# Tuning an antibody Fv against bacterial HPr

The Fv covered a patch of the bacterial phosphocarrier protein HPr where a short, methionine-rich helix lies beside an exposed strand edge. All structures and binding effects here were predicted by a model, and none was measured in an experiment.

Target: MTTKDITIGIQTGLEARPVAVCVQVASQFQSKIYVEHGNVKVNAKSIMGMMTLGLASGETVTVTAEGEDEVQAIDKIEEYLSNNAE

Starting Fv: VH: QVQLQESGPGLVKPSETLSVTCTVSGGSISSRLYIWGWIRQPPGKGLEWIGSILSTGYTFYNPSLKSRVTISVDTSKNQFSLKLSSVTAADTAVYYCARGRLYGDDSSTYDDNVAFDHWGQGTLVTVSS VL: DIQMTQSPSTLSASVGDSVTITCRASQSTSNNLAWYQQKPGKAPKLLIYKASTLQSGVPSRFSGSGSGTEFTLTISSLQPDDFATYYCQQFDDLTITFGQGTKLEIK

Predicted structure:
Amino acid sequence: MTTKDITIGIQTGLEARPVAVCVQVASQFQSKIYVEHGNVKVNAKSIMGMMTLGLASGETVTVTAEGEDEVQAIDKIEEYLSNNAE
Amino acid sequence: QVQLQESGPGLVKPSETLSVTCTVSGGSISSRLYIWGWIRQPPGKGLEWIGSILSTGYTFYNPSLKSRVTISVDTSKNQFSLKLSSVTAADTAVYYCARGRLYGDDSSTYDDNVAFDHWGQGTLVTVSS
Amino acid sequence: DIQMTQSPSTLSASVGDSVTITCRASQSTSNNLAWYQQKPGKAPKLLIYKASTLQSGVPSRFSGSGSGTEFTLTISSLQPDDFATYYCQQFDDLTITFGQGTKLEIK
Repeated sequence: MTTKDITIGIQTGLEARPVAVCVQVASQFQSKIYVEHGNVKVNAKSIMGMMTLGLASGETVTVTAEGEDEVQAIDKIEEYLSNNAE
Repeated sequence: QVQLQESGPGLVKPSETLSVTCTVSGGSISSRLYIWGWIRQPPGKGLEWIGSILSTGYTFYNPSLKSRVTISVDTSKNQFSLKLSSVTAADTAVYYCARGRLYGDDSSTYDDNVAFDHWGQGTLVTVSS
Repeated sequence: DIQMTQSPSTLSASVGDSVTITCRASQSTSNNLAWYQQKPGKAPKLLIYKASTLQSGVPSRFSGSGSGTEFTLTISSLQPDDFATYYCQQFDDLTITFGQGTKLEIK
């Protein structure tokens, strides 16, 4: 199990389109992937679940991946969420 | 204990816009734990889902109604509303608002479950000239 | 669109009987299936969610099962209060669909 705290770098925050892209990225991996914010935990492969988070730019989430490709999954999700400045 | 109550005009003319508002009490519409839905039931017929809204403003609509439906939320009034445009007699129904639980019993784990656990009493809207 | 077909449309039974109502999806679907009870002039009441999970406050004589395309609601030892109309509801692909209903009548 790999866990990492990731700060949202997407300037608009996680609106509908960034959520859809994040879910698409997460869905490439076999691992079970969860995003936590506040006291809630959401399956990163669930569009409706991810849309409940309403995350703004600069907010921090905890991402957990568990499976054979967990390290690769965390790295790719972090690359999307934190480093594109959009 | 959460309660939902529908309100709006009981009579709407054909081709006009049907409007119903759901007032939520005993709970907050701003909570990310819940989804808020509109369901209708024509007299003597079954249930039809119209659409739902999250506290974040995202909407999900029945594809057969999508072109005529708008659902909105007003967090300052703890309300969510339905507008259905270009109505005909086929839109005569009892309109229910409902709350669905999105998170498990611990209120912390997303459950991917959309089942409506609380309903308003319903309001009849008749479309008639 | 996934269609949900309930059978039977009407079911007659006596107090103390056990009955089964079936809900069939037109294609294989997730197990996010719910069952509701509705009495005349009243809003539906949630009984079962996630195919087999009993809603809080619902008597244990109600049970749900099934997966894929076929789901069942079983009511054991019918009580007078159980005579009502029952609906299944599927959630899949961001869309909610109800079955057409099953009326359970006293024999």

Numbering runs sequentially along each chain. Binder residues are labelled VH or VL, and all others belong to the target.

## 1. VH Y103->D

VH Y103, in CDR-H3, lay against V40, V42 and T52 and hydrogen-bonded to T52. Replacing it with aspartate was computed to be strongly unfavorable. No reliable binding mode emerged, plausibly because a short, charged side chain could not cover the valines as the ring had.

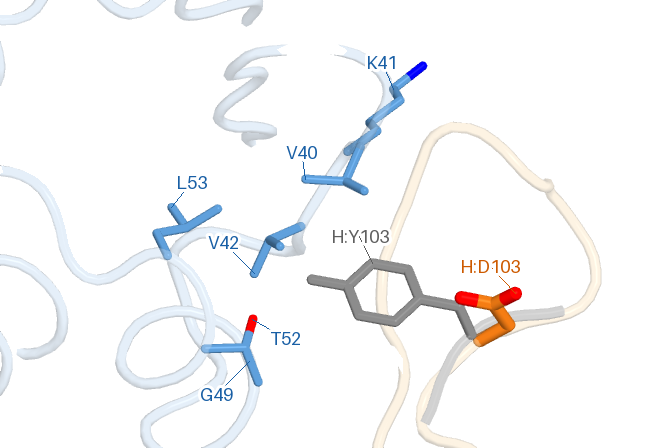
VH Y103->D near target V40, V42 and T52, with the old side chain gray, the new one orange and target residues blue. These views use one predicted model apiece and draw its polar contacts as dashes; a bond that most other predictions lack is treated as absent in the text.

## 2. VH D111->S

VH D111, also in CDR-H3, had no lasting contact with HPr. The change to serine was computed to be about neutral and was not kept. Serine made no consistent contact either, so the charge probably mattered little here.

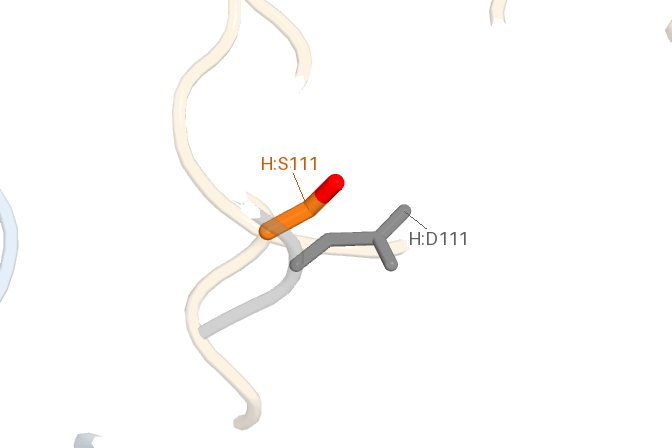
VH D111->S, with no target residue near enough to draw.

## 3. VH L102->T

VH L102 in CDR-H3 grazed M48 and T52. Threonine there was computed to be unfavorable. It rested on M48, and VH R32 gained a hydrogen bond to the L53 backbone. However, VH R32 left V40, VH Y103 left V42, and VH T56 lost its bond to the M51 backbone. The shorter, more polar residue may have unsettled the surrounding loops.

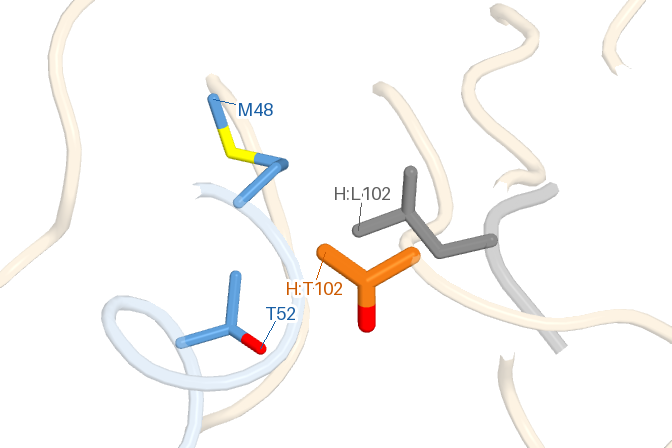
VH L102->T beside target M48 and T52.

## 4. VH L54->R, VH Y103->F and VL F91->Y

VH L54 in CDR-H2 touched M48 and M51, VH Y103 contacted V40, V42 and T52, and VL F91 in CDR-L3 met M48. Together, the mutations were computed to be highly unfavorable, and the Fv could not be placed with confidence. Arginine against the methionines was a plausible problem, as was removing the hydroxyl near T52, but neither was isolated.

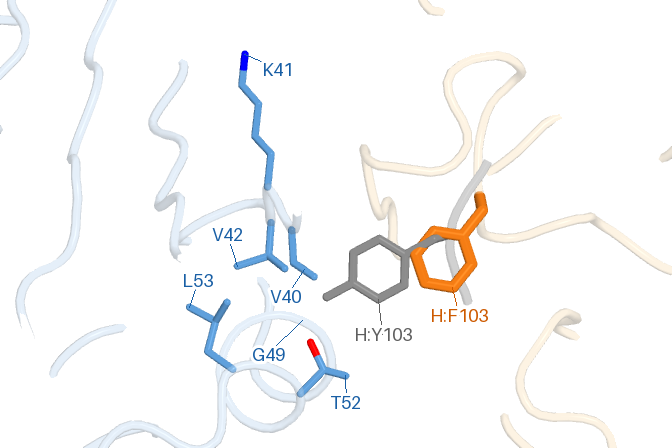
VH Y103->F near target V40, V42 and T52.

## 5. VH I35->S, VH Y58->F and VH Y103->I

VH I35 in CDR-H1 leaned on M48. VH Y58 in CDR-H2 touched E15, A16 and M51 and hydrogen-bonded to the L14 backbone, while VH Y103 covered V40, V42 and T52. This set was computed to be very unfavorable and gave no dependable complex. Lost nonpolar bulk may have contributed, though no single mutation could be blamed.

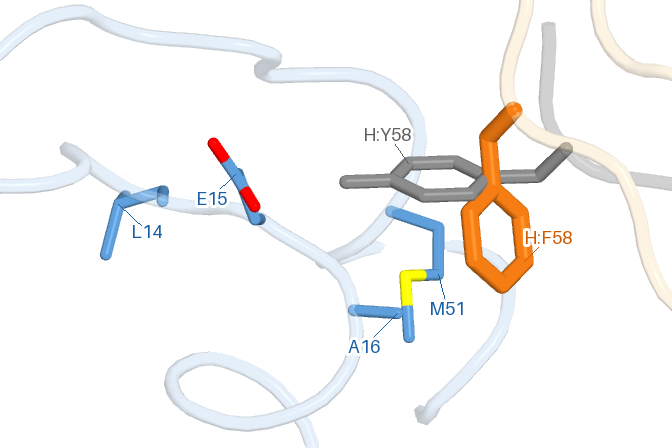
VH Y58->F near target L14, E15, A16 and M51.

## 6. VH L33->V

VH L33 in CDR-H1 made no persistent target contact. Valine was computed to make essentially no difference, and leucine stayed. The new residue also failed to engage HPr, suggesting that the position contributed little in this pose.

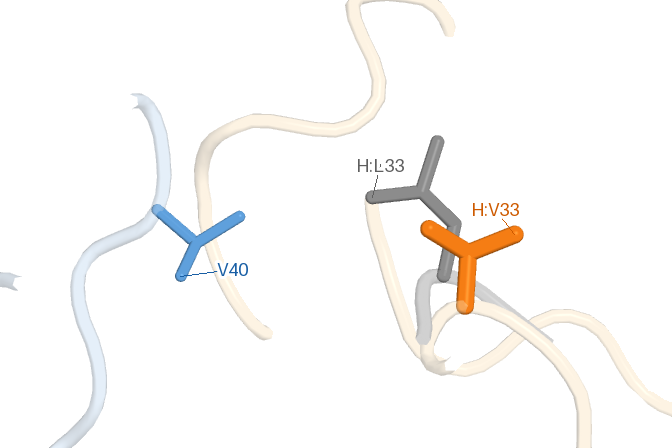
VH L33->V near target V40.

## 7. VH D112->F

VH D112 in CDR-H3 only brushed S46. Phenylalanine in its place was computed to be severely unfavorable. The predicted placement became unreliable, perhaps because the ring crowded the start of the helix or disturbed CDR-H3.

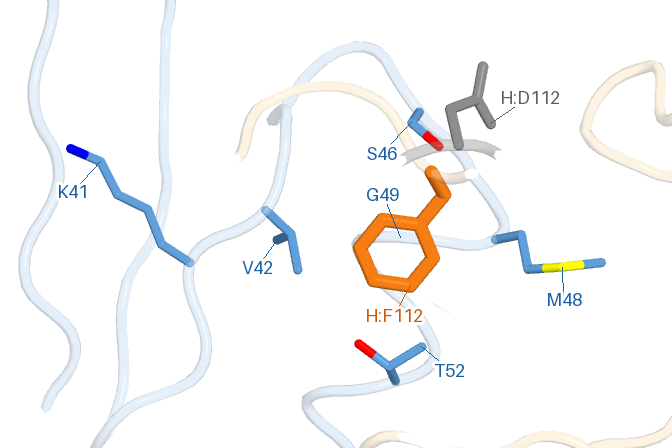
VH D112->F near target S46, M48 and G49.

## 8. VH S108->G, VH D111->S and VL F91->M

VH S108 in CDR-H3 shared a backbone hydrogen bond with K41, VH D111 had no regular contact, and VL F91 sat against M48. The combination was computed to be favorable and became the best design so far.

The pose shifted. VH G108 only skimmed K41, VH S111 lightly met N43, S46, M48 and G49, and VL M91 stayed on M48. VH L102 settled against T52, and VH T109 against Y34 and V42. Meanwhile VH Y103 left V40 and V42, and VH T56 lost its bond to the M51 backbone. Glycine and methionine may have supplied the flexibility to reseat the loops, but credit belonged to the set; the serine alone had been neutral.

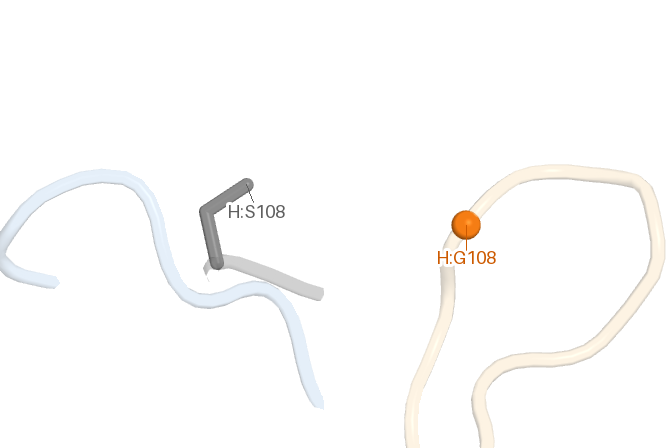
VH S108->G, with the old binder laid onto the new pose and no target residue near enough to draw.

## 9. VH T109->V

VH T109 in CDR-H3 now lay along Y34, K41, V42 and N43. Valine was computed to be favorable and was carried forward. It touched the same residues. The mutation swapped a hydroxyl for a methyl with little change in shape, which probably suited the ring of Y34 and the nonpolar surface nearby.

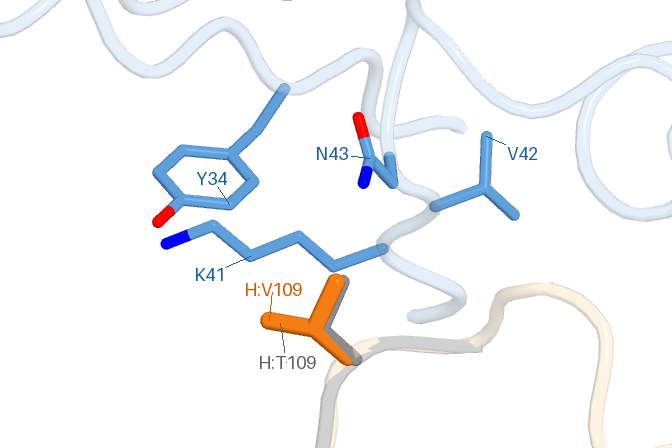
VH T109->V against target Y34, K41, V42 and N43.

## 10. VH L102->D

In the best design so far, VH L102 rested on M48 and T52. Aspartate was computed to be strongly unfavorable. It merely grazed G49, VH R32 lost its hydrogen bonds to H37, and VH L33 left V40. New contacts from VH F60 to I47 and from VH D112 to S46 and the M48 backbone did not compensate. Taken with the threonine result, this suggested a need for a sizeable nonpolar side chain.

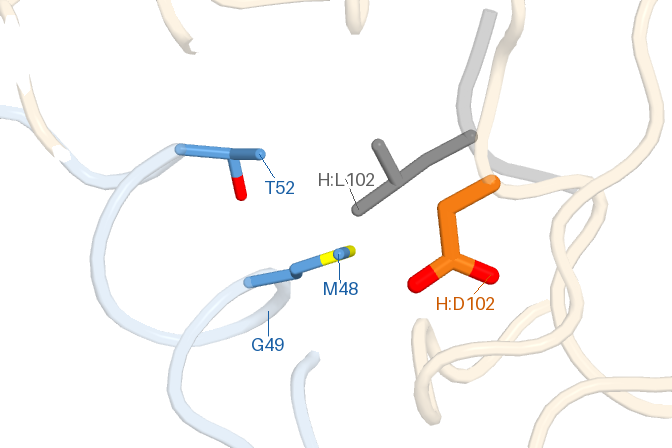
VH L102->D near target M48, G49 and T52.

## 11. VH L33->I

Unlike in round 6, VH L33 now touched V40. Its isomer isoleucine was computed to be highly unfavorable. It only brushed T52, while VH R32 met T52 but lost its bonds to H37, and VH L102 slipped off T52. Branching next to the backbone may have fitted poorly in this pose, although the similarly branched valine had been tolerated before the shift.

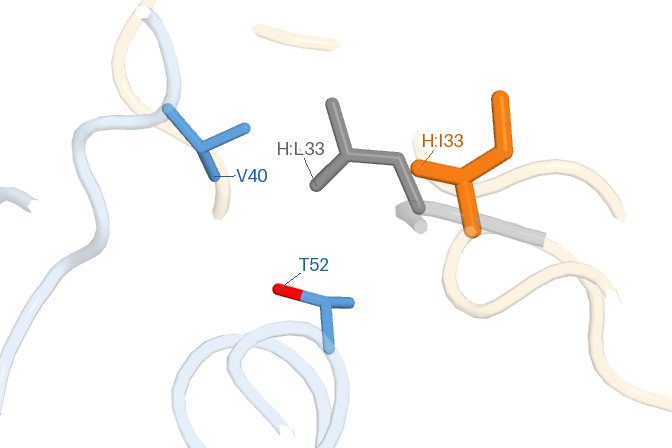
VH L33->I near target V40 and T52.

## 12. VH Y58->F

VH Y58 lay against A16 and M51, no longer bonded to the L14 backbone. Removing its hydroxyl was computed to be favorable, and this became the best design so far. Phenylalanine kept the same contacts, so it probably shed a polar group that had no target partner. In round 5, the same mutation had come with two others, on a design where that hydrogen bond still existed.

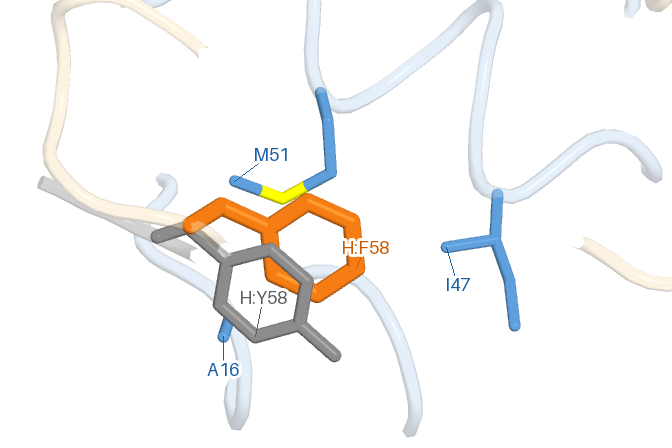
VH Y58->F near target A16, I47 and M51.

## 13. VH L33->I

VH L33 still contacted V40 in the updated design. Isoleucine was again computed to be very unfavorable. It held no stable contact, VH R32 lost both V40 and its bond to the H37 backbone, and VH L54 left T52. The repeat suggested that leucine's shape helped position the neighboring arginine.

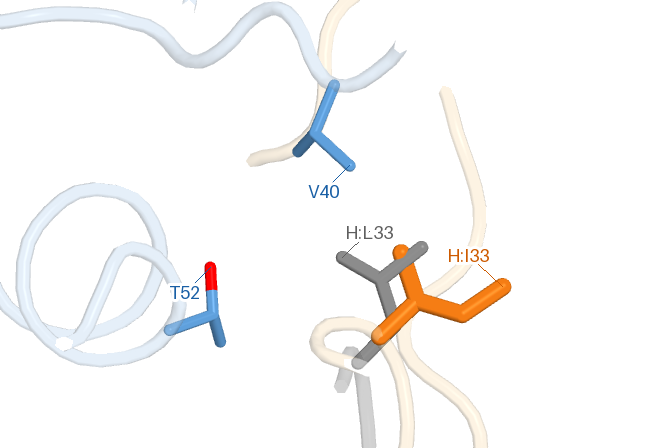
VH L33->I in the VH F58 design, near target V40 and T52.

## 14. VH L33->N, VH F58->L and VH S111->A

VH L33 touched V40, VH F58 covered A16 and M51, and VH S111 skimmed N43, S46, M48 and G49. Changing all three was computed to be severely unfavorable, leaving no trustworthy pose. A polar amide beside V40 and the loss of the ring were both possible causes, but their effects could not be separated.

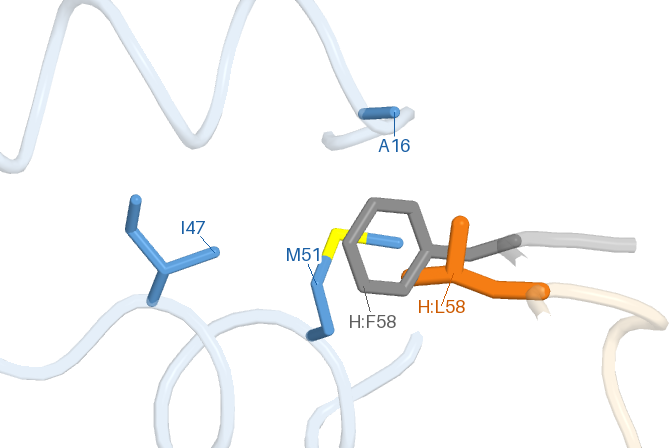
VH F58->L near target A16, I47 and M51.

## 15. VL L94->H

VL L94 in CDR-L3 nestled against I47 and M48. Histidine was computed to be strongly unfavorable. It kept I47 but lost M48. Elsewhere, VH R32 traded V40 for L53, and VH F60 reached I47. A flat, polar ring was probably a poor match for these greasy helix residues.

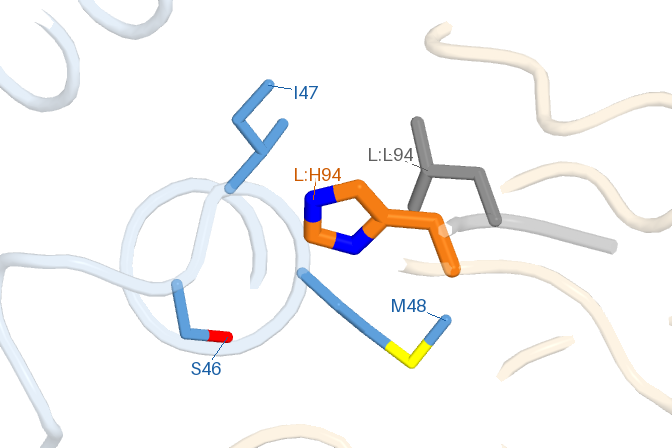
VL L94->H near target S46, I47 and M48.

## 16. VL L94->R

The same VL leucine, on I47 and M48, was changed to arginine. This was computed to be unfavorable, though less so than histidine. Arginine likewise held only I47, while VH L54 left T52 and VH D112 lost its hydrogen bond to S46. Its flexible stem may have imitated leucine in part, without covering M48.

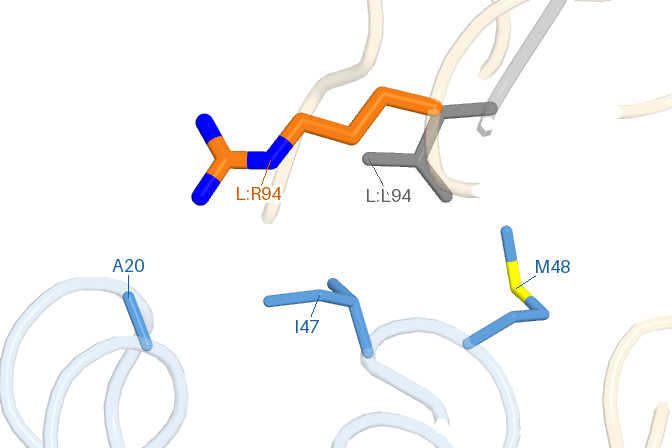
VL L94->R near target A20, I47 and M48.

## The resulting design

The best design overall came from round 12 and carried VH Y58->F, VH S108->G, VH T109->V, VH D111->S and VL F91->M. It was computed to be far more favorable than the start, with a confidently predicted interface.

Final Fv: VH: QVQLQESGPGLVKPSETLSVTCTVSGGSISSRLYIWGWIRQPPGKGLEWIGSILSTGFTFYNPSLKSRVTISVDTSKNQFSLKLSSVTAADTAVYYCARGRLYGDDSGVYSDNVAFDHWGQGTLVTVSS VL: DIQMTQSPSTLSASVGDSVTITCRASQSTSNNLAWYQQKPGKAPKLLIYKASTLQSGVPSRFSGSGSGTEFTLTISSLQPDDFATYYCQQMDDLTITFGQGTKLEIK

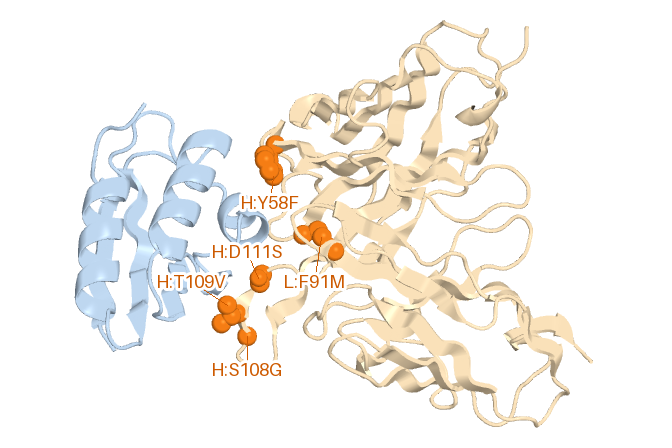
The final complex, with HPr pale blue, the Fv pale orange and side chains that differ from the start as orange spheres.

## What this target wants from a binder

The predictions favor nonpolar cover over the helix. M48 was central, surrounded by VH I35, VH F60, VH L102, VL M91 and VL L94. VH L54 and VH L102 covered T52, VL L94 covered I47, and phenylalanine at VH 58 suited A16 and M51.

Along the strand, they favor valine at VH 109 against Y34 and V42, and leucine at VH 33 against V40. Polar contacts completed the modelled interface: VH Y110 paired backbones with K41 and N43, VH R32 bonded to H37 and the L53 backbone, and VH D112 bonded to S46.

The predictions argue against polar or charged replacements at VH 102 and VL 94, isoleucine at VH 33 and, on the starting pose, aspartate at VH 103 or phenylalanine at VH 112. They also favor rechecking each position after a pose shift, since VH 33 went from tolerant of valine to sensitive even to an isomer of leucine.